The target was the sulfur carrier protein ThiS from Marinomonas: MKIMLNDAPYEFTGKTLEDLVIELDKSQQGIAIALNQQVIPKSLWCSTGLDEQSLVFIFESIAGG

The starting design was an 81-residue minibinder: NNKGSLSKEEQIAEDLFEFIDILEQYIKRVKDKTIRKKLKREVKEIRKALKKNFSKSALKRYMILLGIIFAILRKYVFAAQ

A model of the two together, with the target as the first chain:
């Protein structure tokens, strides 16, 4: 499926936000994800599905610097 | 001893506290002082509300409100190009 990831098109092959984080090989610690302008907490990533209209933005903690 | 026994709502609330901490890091980098102060205040109020009430409906509202703050941050932190 085609999603928007950080304002760029991305060909996503999984189903959920958890799958996306894994596919992007990101540490789950210190990241924030918004789906369709709504922040999605880590506890809900495995149950939050994506589709063709999904607008995903991921940003990471700035550890001191 | 309180490890591993969190309800679903408690787990979501903890995750949202972590997301608030991350947003605050990015808010500090907003150069516009008026916008930075506004966003700081809004995030502070959401943190206070989350401490008092993390029912299912309240958590949904906080996720929406934090998403709006995030959209604003995108304009002021990442749209320098």

The site on ThiS centred on a hydrophobic strand surface containing Ala32, Ala34, Phe57 and Phe59. Around it lay the Gln37 to Pro41 loop, a helix beginning at Lys42, and loops carrying Asp7 and Ile62. The binder met this site with helices 1 and 3.

All structures and binding changes here were computed, not measured. Each step mutated the best design so far, called the incumbent.

## Step 1: positions 60, 70 and 78

Mutating binder lysine 60 to arginine, phenylalanine 70 to tryptophan and phenylalanine 78 to valine made little difference to predicted binding. Phe70 had rested against target Ala34, Phe57 and Phe59, whereas the larger tryptophan kept only Phe59. Arg60 grazed target Gln38, and Val78 gave up a faint contact with Phe59. The starting design stayed the incumbent.

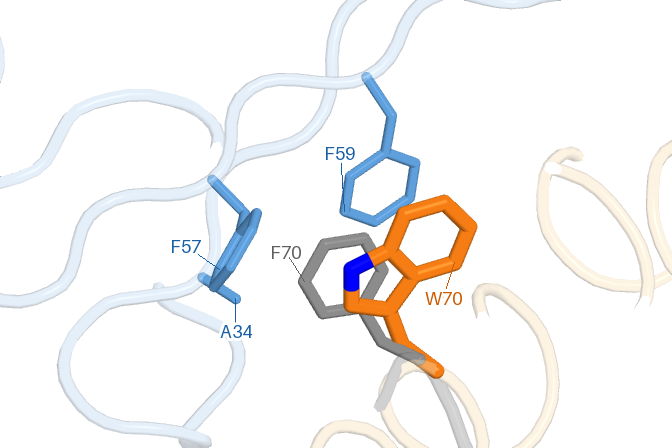
Binder phenylalanine 70 (gray) to tryptophan (orange), with target Ala34, Phe57 and Phe59 in blue. Throughout, dashed lines are the polar contacts of just the one model drawn; the text follows the consensus of the predictions, so the two can differ.

## Step 2: positions 22 and 67

With binder isoleucine 22 changed to alanine and glycine 67 to lysine, modelled engagement waned sharply. Ile22 had nestled among target Gly30, Ile31, Phe59 and Ser61, while Gly67 lay close to target Gln37 and Val39. The variant could not be placed reliably, so lost packing and crowding by lysine were only plausible explanations.

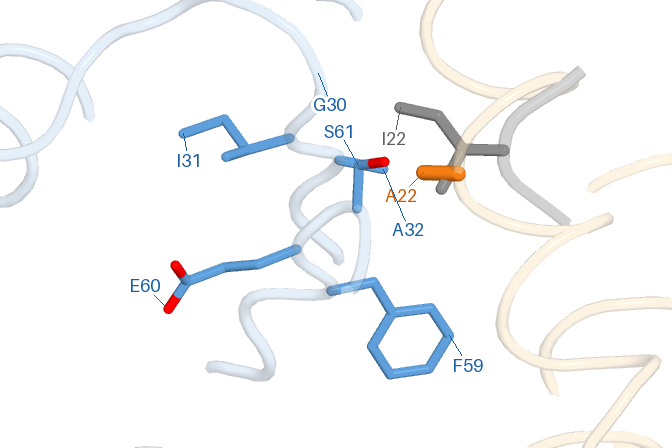
Binder isoleucine 22 to alanine, near target Gly30, Ile31, Phe59 and Ser61.

## Step 3: positions 15, 64 and 74

Changing binder aspartate 15 to alanine, isoleucine 64 to glutamate and arginine 74 to valine impaired predicted binding. Asp15 had hydrogen-bonded to target Ser43 and the backbone of Lys42 and Ser43, a natural arrangement for a carboxylate at the start of a helix. Alanine only touched target Pro41. Glu64 lost target Gln38, and Val74 traded a salt bridge with target Asp7 for contact with Phe59.

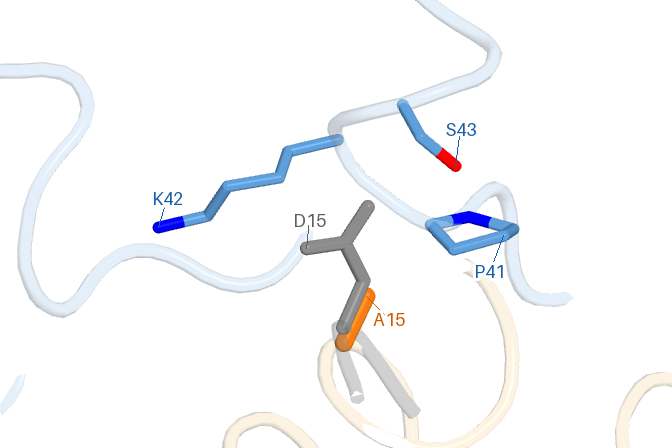
Binder aspartate 15 to alanine, beside target Pro41, Lys42 and Ser43.

## Step 4: positions 12, 15 and 74

On mutating binder isoleucine 12 to valine, aspartate 15 to proline and arginine 74 to isoleucine, computed binding suffered. No dependable complex emerged. Proline could not supply aspartate's hydrogen bonds and may have distorted helix 1, while Ile74 had no charge to offer target Asp7.

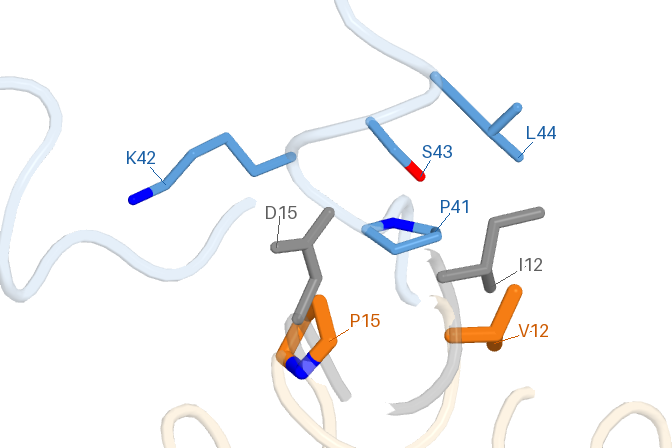
Binder aspartate 15 to proline and isoleucine 12 to valine, with target Pro41 through Leu44.

## Step 5: positions 15 and 63

Taking binder aspartate 15 to valine and methionine 63 to arginine seemed to hurt binding in the prediction. Met63 had lain along target Gln38 and Pro41, with a backbone hydrogen bond to Val39. The new geometry was uncertain, leaving both the missing carboxylate and the charged replacement for methionine as suspects.

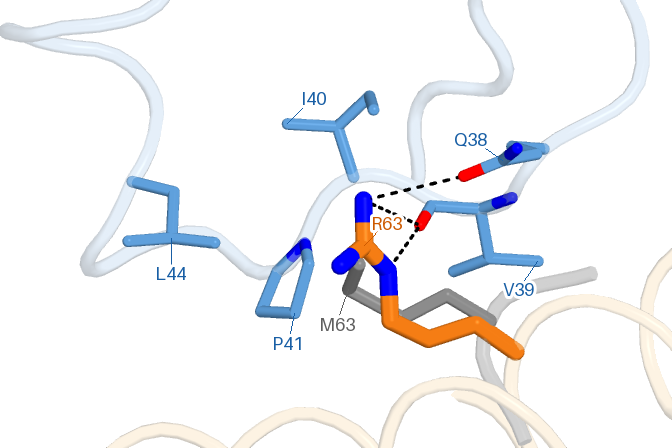
Binder methionine 63 to arginine, near target Gln38, Val39 and Pro41.

## Step 6: positions 67, 74 and 78

When binder glycine 67 went to serine, arginine 74 to tyrosine and phenylalanine 78 to leucine, predicted affinity rose. Ser67 hydrogen-bonded to the backbone of target Val39, and Leu78 settled against target Phe57. Tyr74 replaced the salt bridge to target Asp7 with a hydrogen bond and leaned on Asp7 and Phe57. A ring with a polar tip probably suited this boundary between charged and oily surface, though no mutation was tested alone. All three were carried forward.

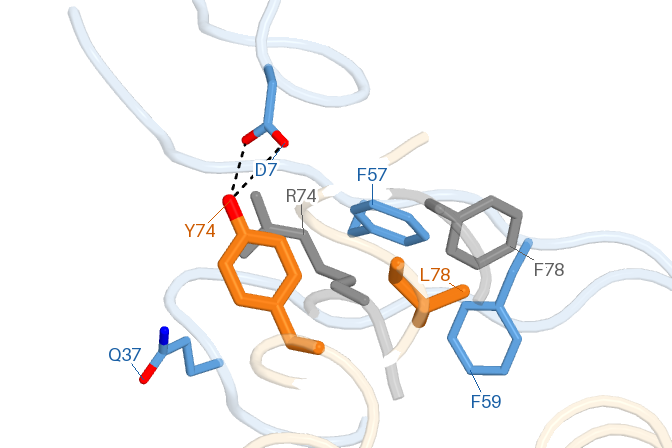
Binder arginine 74 to tyrosine and phenylalanine 78 to leucine, with target Asp7, Gln37, Phe57 and Phe59.

## Step 7: positions 23 and 70

Mutating leucine 23 to tryptophan and phenylalanine 70 to histidine made the binder bind worse in the model. Trp23 added target Ala32 and Val39, and His70 reached target Gln37 while retaining Ala34, Phe57 and Phe59, although binder Phe19 lost Phe59. These contacts did not readily explain the decline; burying a polar histidine may have been costly.

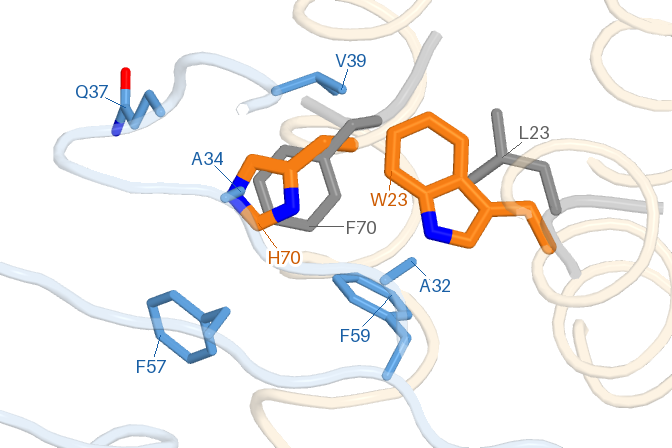
Binder phenylalanine 70 to histidine and leucine 23 to tryptophan, over target Ala32, Ala34, Phe57 and Phe59.

## Step 8: positions 12 and 15

Predicted engagement by the variant with binder isoleucine 12 to proline and aspartate 15 to asparagine waned greatly. Both original residues had touched target Pro41, and the variant had no trustworthy placement. Proline may have disrupted helix 1, while asparagine kept aspartate's shape without its charge.

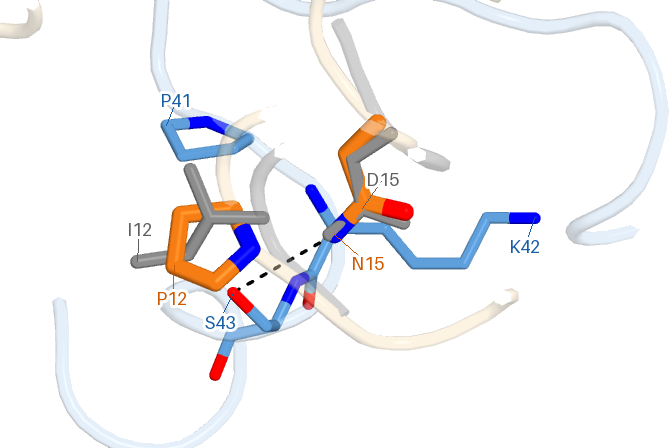
Binder aspartate 15 to asparagine and isoleucine 12 to proline, beside target Pro41, Lys42 and Ser43.

## Step 9: positions 19, 64 and 79

With binder phenylalanine 19 mutated to tyrosine, isoleucine 64 to lysine and alanine 79 to lysine, computed binding was improved. Tyr19 kept target Ala32 and Val39, exchanged Phe59 for Ile40 and Pro41, and hydrogen-bonded to Trp45 and the backbone of Ile33 and Ile40. Lys64 made no lasting contact and Lys79 only brushed target Asp7, so the new hydroxyl was the likeliest contributor, though it was not isolated. This variant became the incumbent.

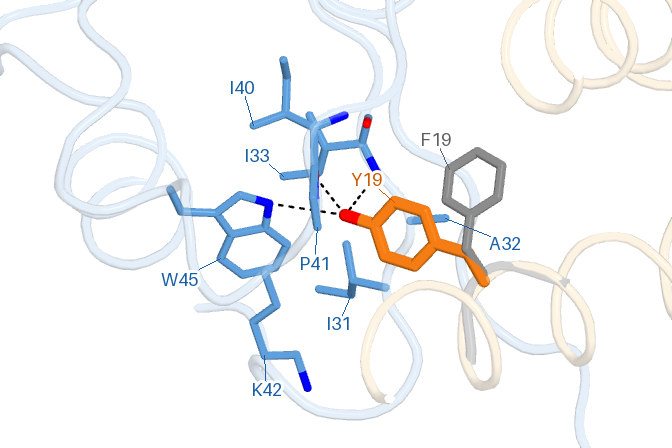
Binder phenylalanine 19 to tyrosine, among target Ala32, Ile33, Ile40, Pro41 and Trp45.

## Step 10: positions 15, 70 and 79

On changing binder aspartate 15 to glutamate, phenylalanine 70 to tyrosine and lysine 79 to phenylalanine, predicted binding suffered. Glu15 preserved the hydrogen bonds to target Lys42 and Ser43, and position 79 remained marginal. Tyr70, however, lost target Ile33 and Ala34, and binder Ile22, Leu73 and Tyr74 each shed some packing, suggesting a looser fit overall.

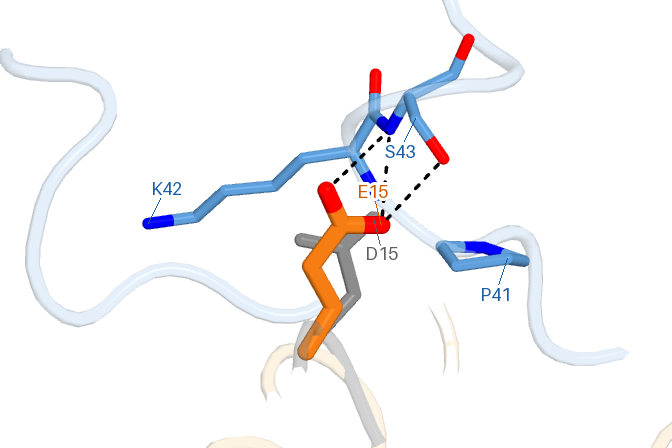
Binder aspartate 15 to glutamate, with target Pro41, Lys42 and Ser43.

## Step 11: positions 29 and 71

Taking binder arginine 29 to lysine and alanine 71 to methionine seemed to help modelled binding. Lys29 lay against target Ile62 just as arginine had. Met71 reached target Gln37 and Phe57, perhaps filling space that alanine had left empty. Nearby, binder Tyr74 gained a hydrogen bond to the backbone of target Asn6. Both mutations were kept.

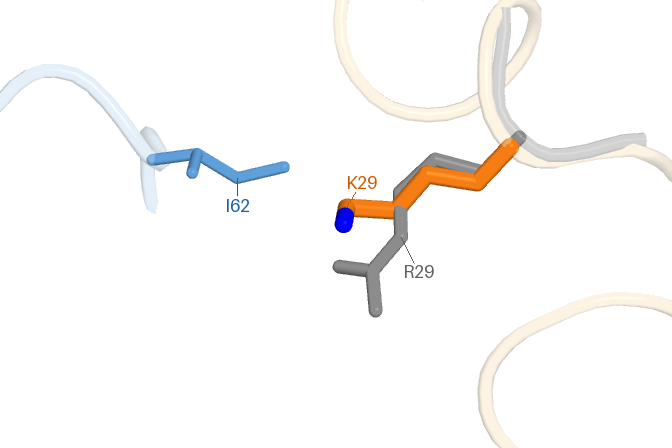
Binder arginine 29 to lysine, next to target Ile62.

## Step 12: positions 15 and 66

When binder aspartate 15 went to glycine and leucine 66 to tyrosine, expected affinity fell. Tyr66 retained contact with target Val39, but Gly15 lost the hydrogen bonds to target Lys42 and Ser43. Binder Glu18 also let go of target Gly30 and Lys42, suggesting that the disturbance spread along helix 1.

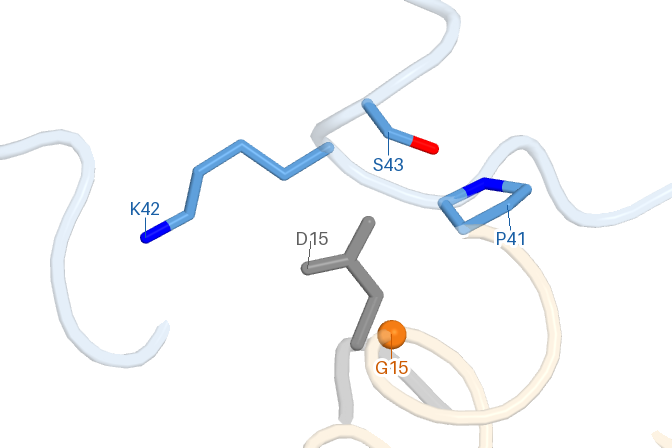
Binder aspartate 15 to glycine, facing target Pro41, Lys42 and Ser43.

## Step 13: positions 12, 19 and 79

Mutating binder isoleucine 12 to leucine, tyrosine 19 to arginine and lysine 79 to glutamine severely impaired predicted binding. No reliable arrangement was found, but arginine was probably a poor match for the largely nonpolar pocket that Tyr19 had filled. Glutamine also could not keep the salt bridge that Lys79 had by then formed with target Asp7.

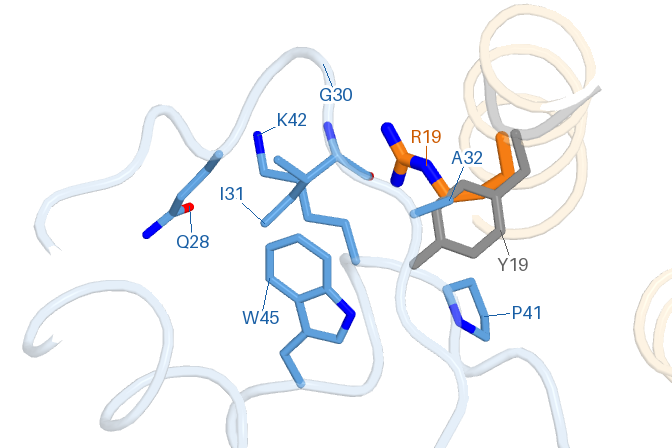
Binder tyrosine 19 to arginine, near target Ala32, Pro41, Lys42 and Trp45.

## Step 14: positions 25, 71 and 74

With binder glutamine 25 changed to methionine, methionine 71 to asparagine and tyrosine 74 to serine, computed engagement waned. Met25 still touched target Ser61 and Ile62 but lost the hydrogen bonds to them. Asn71 only skimmed target Gln37, and Ser74 kept target Phe57 while losing Asn6, Asp7 and Phe59. Binder Lys79 lost its salt bridge too, so both helices may have paid a price.

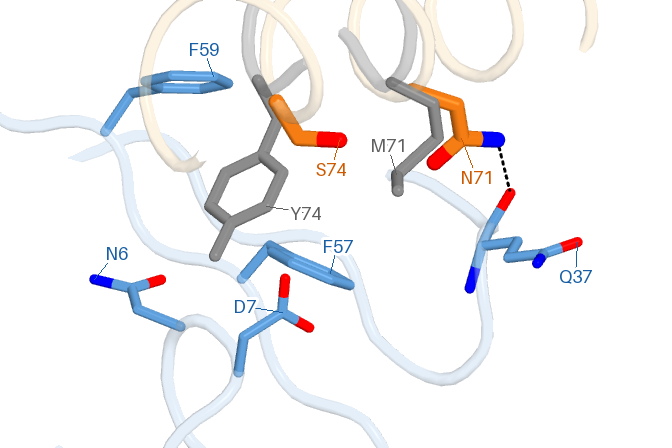
Binder tyrosine 74 to serine and methionine 71 to asparagine, with target Asn6, Asp7, Gln37, Phe57 and Phe59.

## Step 15: positions 12 and 18

Under the binder mutations isoleucine 12 to glutamate and glutamate 18 to tryptophan, modelled binding was badly impaired. Glu12 lost the hydrophobic contact with target Pro41. Trp18 lay against target Gln29 and Gly30, giving up a hydrogen bond to the Gly30 backbone and the salt bridge to Lys42. Each position had apparently received chemistry ill suited to its neighbours.

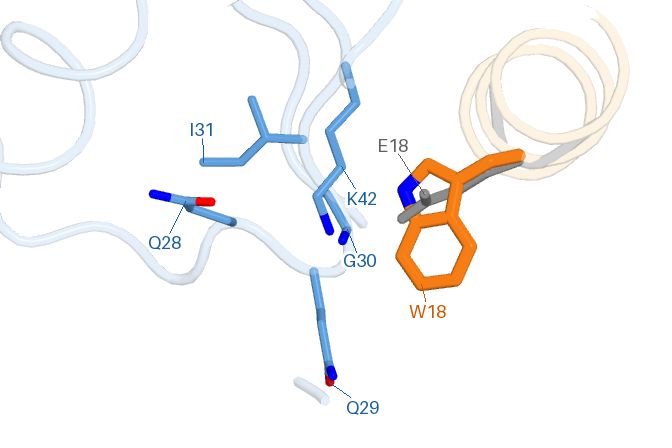
Binder glutamate 18 to tryptophan, beside target Gln29, Gly30 and Lys42.

## Step 16: positions 27, 67 and 73

On mutating binder isoleucine 27 to valine, serine 67 back to glycine and leucine 73 to valine, predicted binding improved. The local contacts did not explain it: Val27 stayed off the interface, Gly67 lost the hydrogen bond to target Val39, and Val73 scarcely reached target Phe59. Smaller side chains may have let the helices reseat, since binder Met63 regained its backbone hydrogen bond with Val39 and binder Gln25 bonded to the backbone of target Ala63. All three mutations were carried forward.

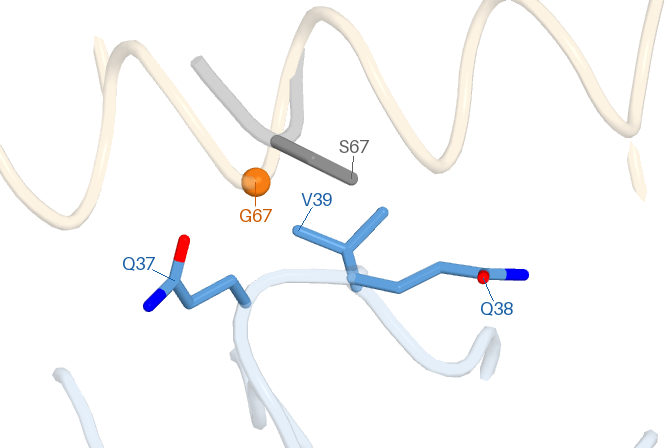
Binder serine 67 to glycine, against target Gln37, Gln38 and Val39.

## Step 17: positions 12, 19 and 67

Taking binder isoleucine 12 to tryptophan, tyrosine 19 to phenylalanine and glycine 67 to glutamine seemed to hurt predicted binding greatly. Trp12 lost target Leu44, and Phe19 lacked the hydrogen bonds to target Ile33, Ile40 and Trp45. Gln67 pressed on target Gln37 and may have pushed helix 3 away, as binder Met63, Lys64 and Leu66 all lost contacts with that loop. The incumbent stood.

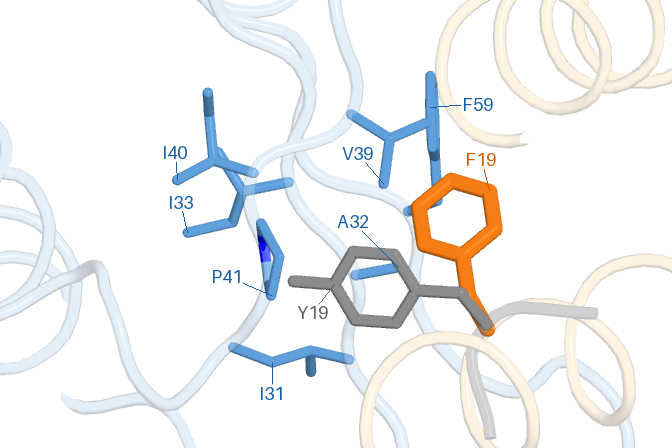
Binder tyrosine 19 to phenylalanine, among target Ala32, Ile33, Val39 and Ile40.

## What the predictions favored

The best design came from step 16: NNKGSLSKEEQIAEDLFEYIDILEQYVKKVKDKTIRKKLKREVKEIRKALKKNFSKSALKRYMKLLGIIFMIVYKYVLKAQ

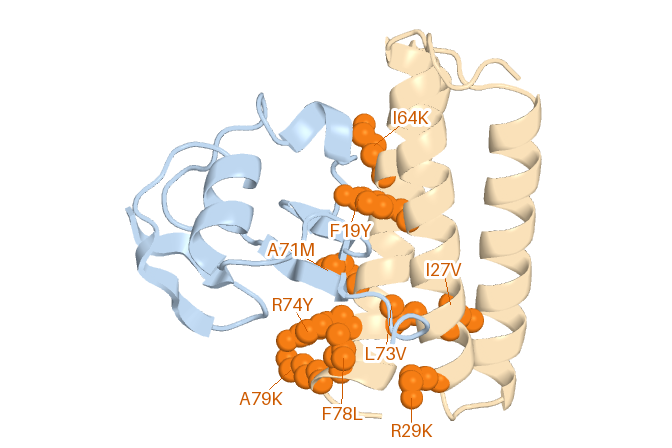
The final complex, with the target pale blue, the binder pale orange and side chains that differ from the start as orange spheres.

This design was predicted to bind far better than the start, with a confidently modelled interface. It carried the new residues Tyr19, Val27, Lys29, Lys64, Met71, Val73, Tyr74, Leu78 and Lys79. Because mutations always came in groups, the preferences at individual positions remained inferences.

On binder helix 1, the predictions favored Asp15 at the start of the target helix, Glu18 paired with target Lys42, and Tyr19 combining ring packing with hydrogen bonds. Binder Ile12 and Ile22 supplied branched hydrophobic surface, while Gln25 and Tyr26 hydrogen-bonded along the target's Glu60 to Ala63 stretch.

On helix 3, they favored Met63 and a very small residue at 67 against the target's Val39 loop, with hydrophobic Phe70, Met71 and Leu78 over the strands. Binder Tyr74 and Lys79 gave target Asp7 a hydrogen-bond donor and a positive charge.

The main changes to avoid were replacing binder Asp15 or Ile12, since every variant that did so fared worse, even with conservative substitutions. The predictions also argued against proline in helix 1, long side chains at 67, histidine or tyrosine at 70, and giving up the tyrosines at 19 and 74.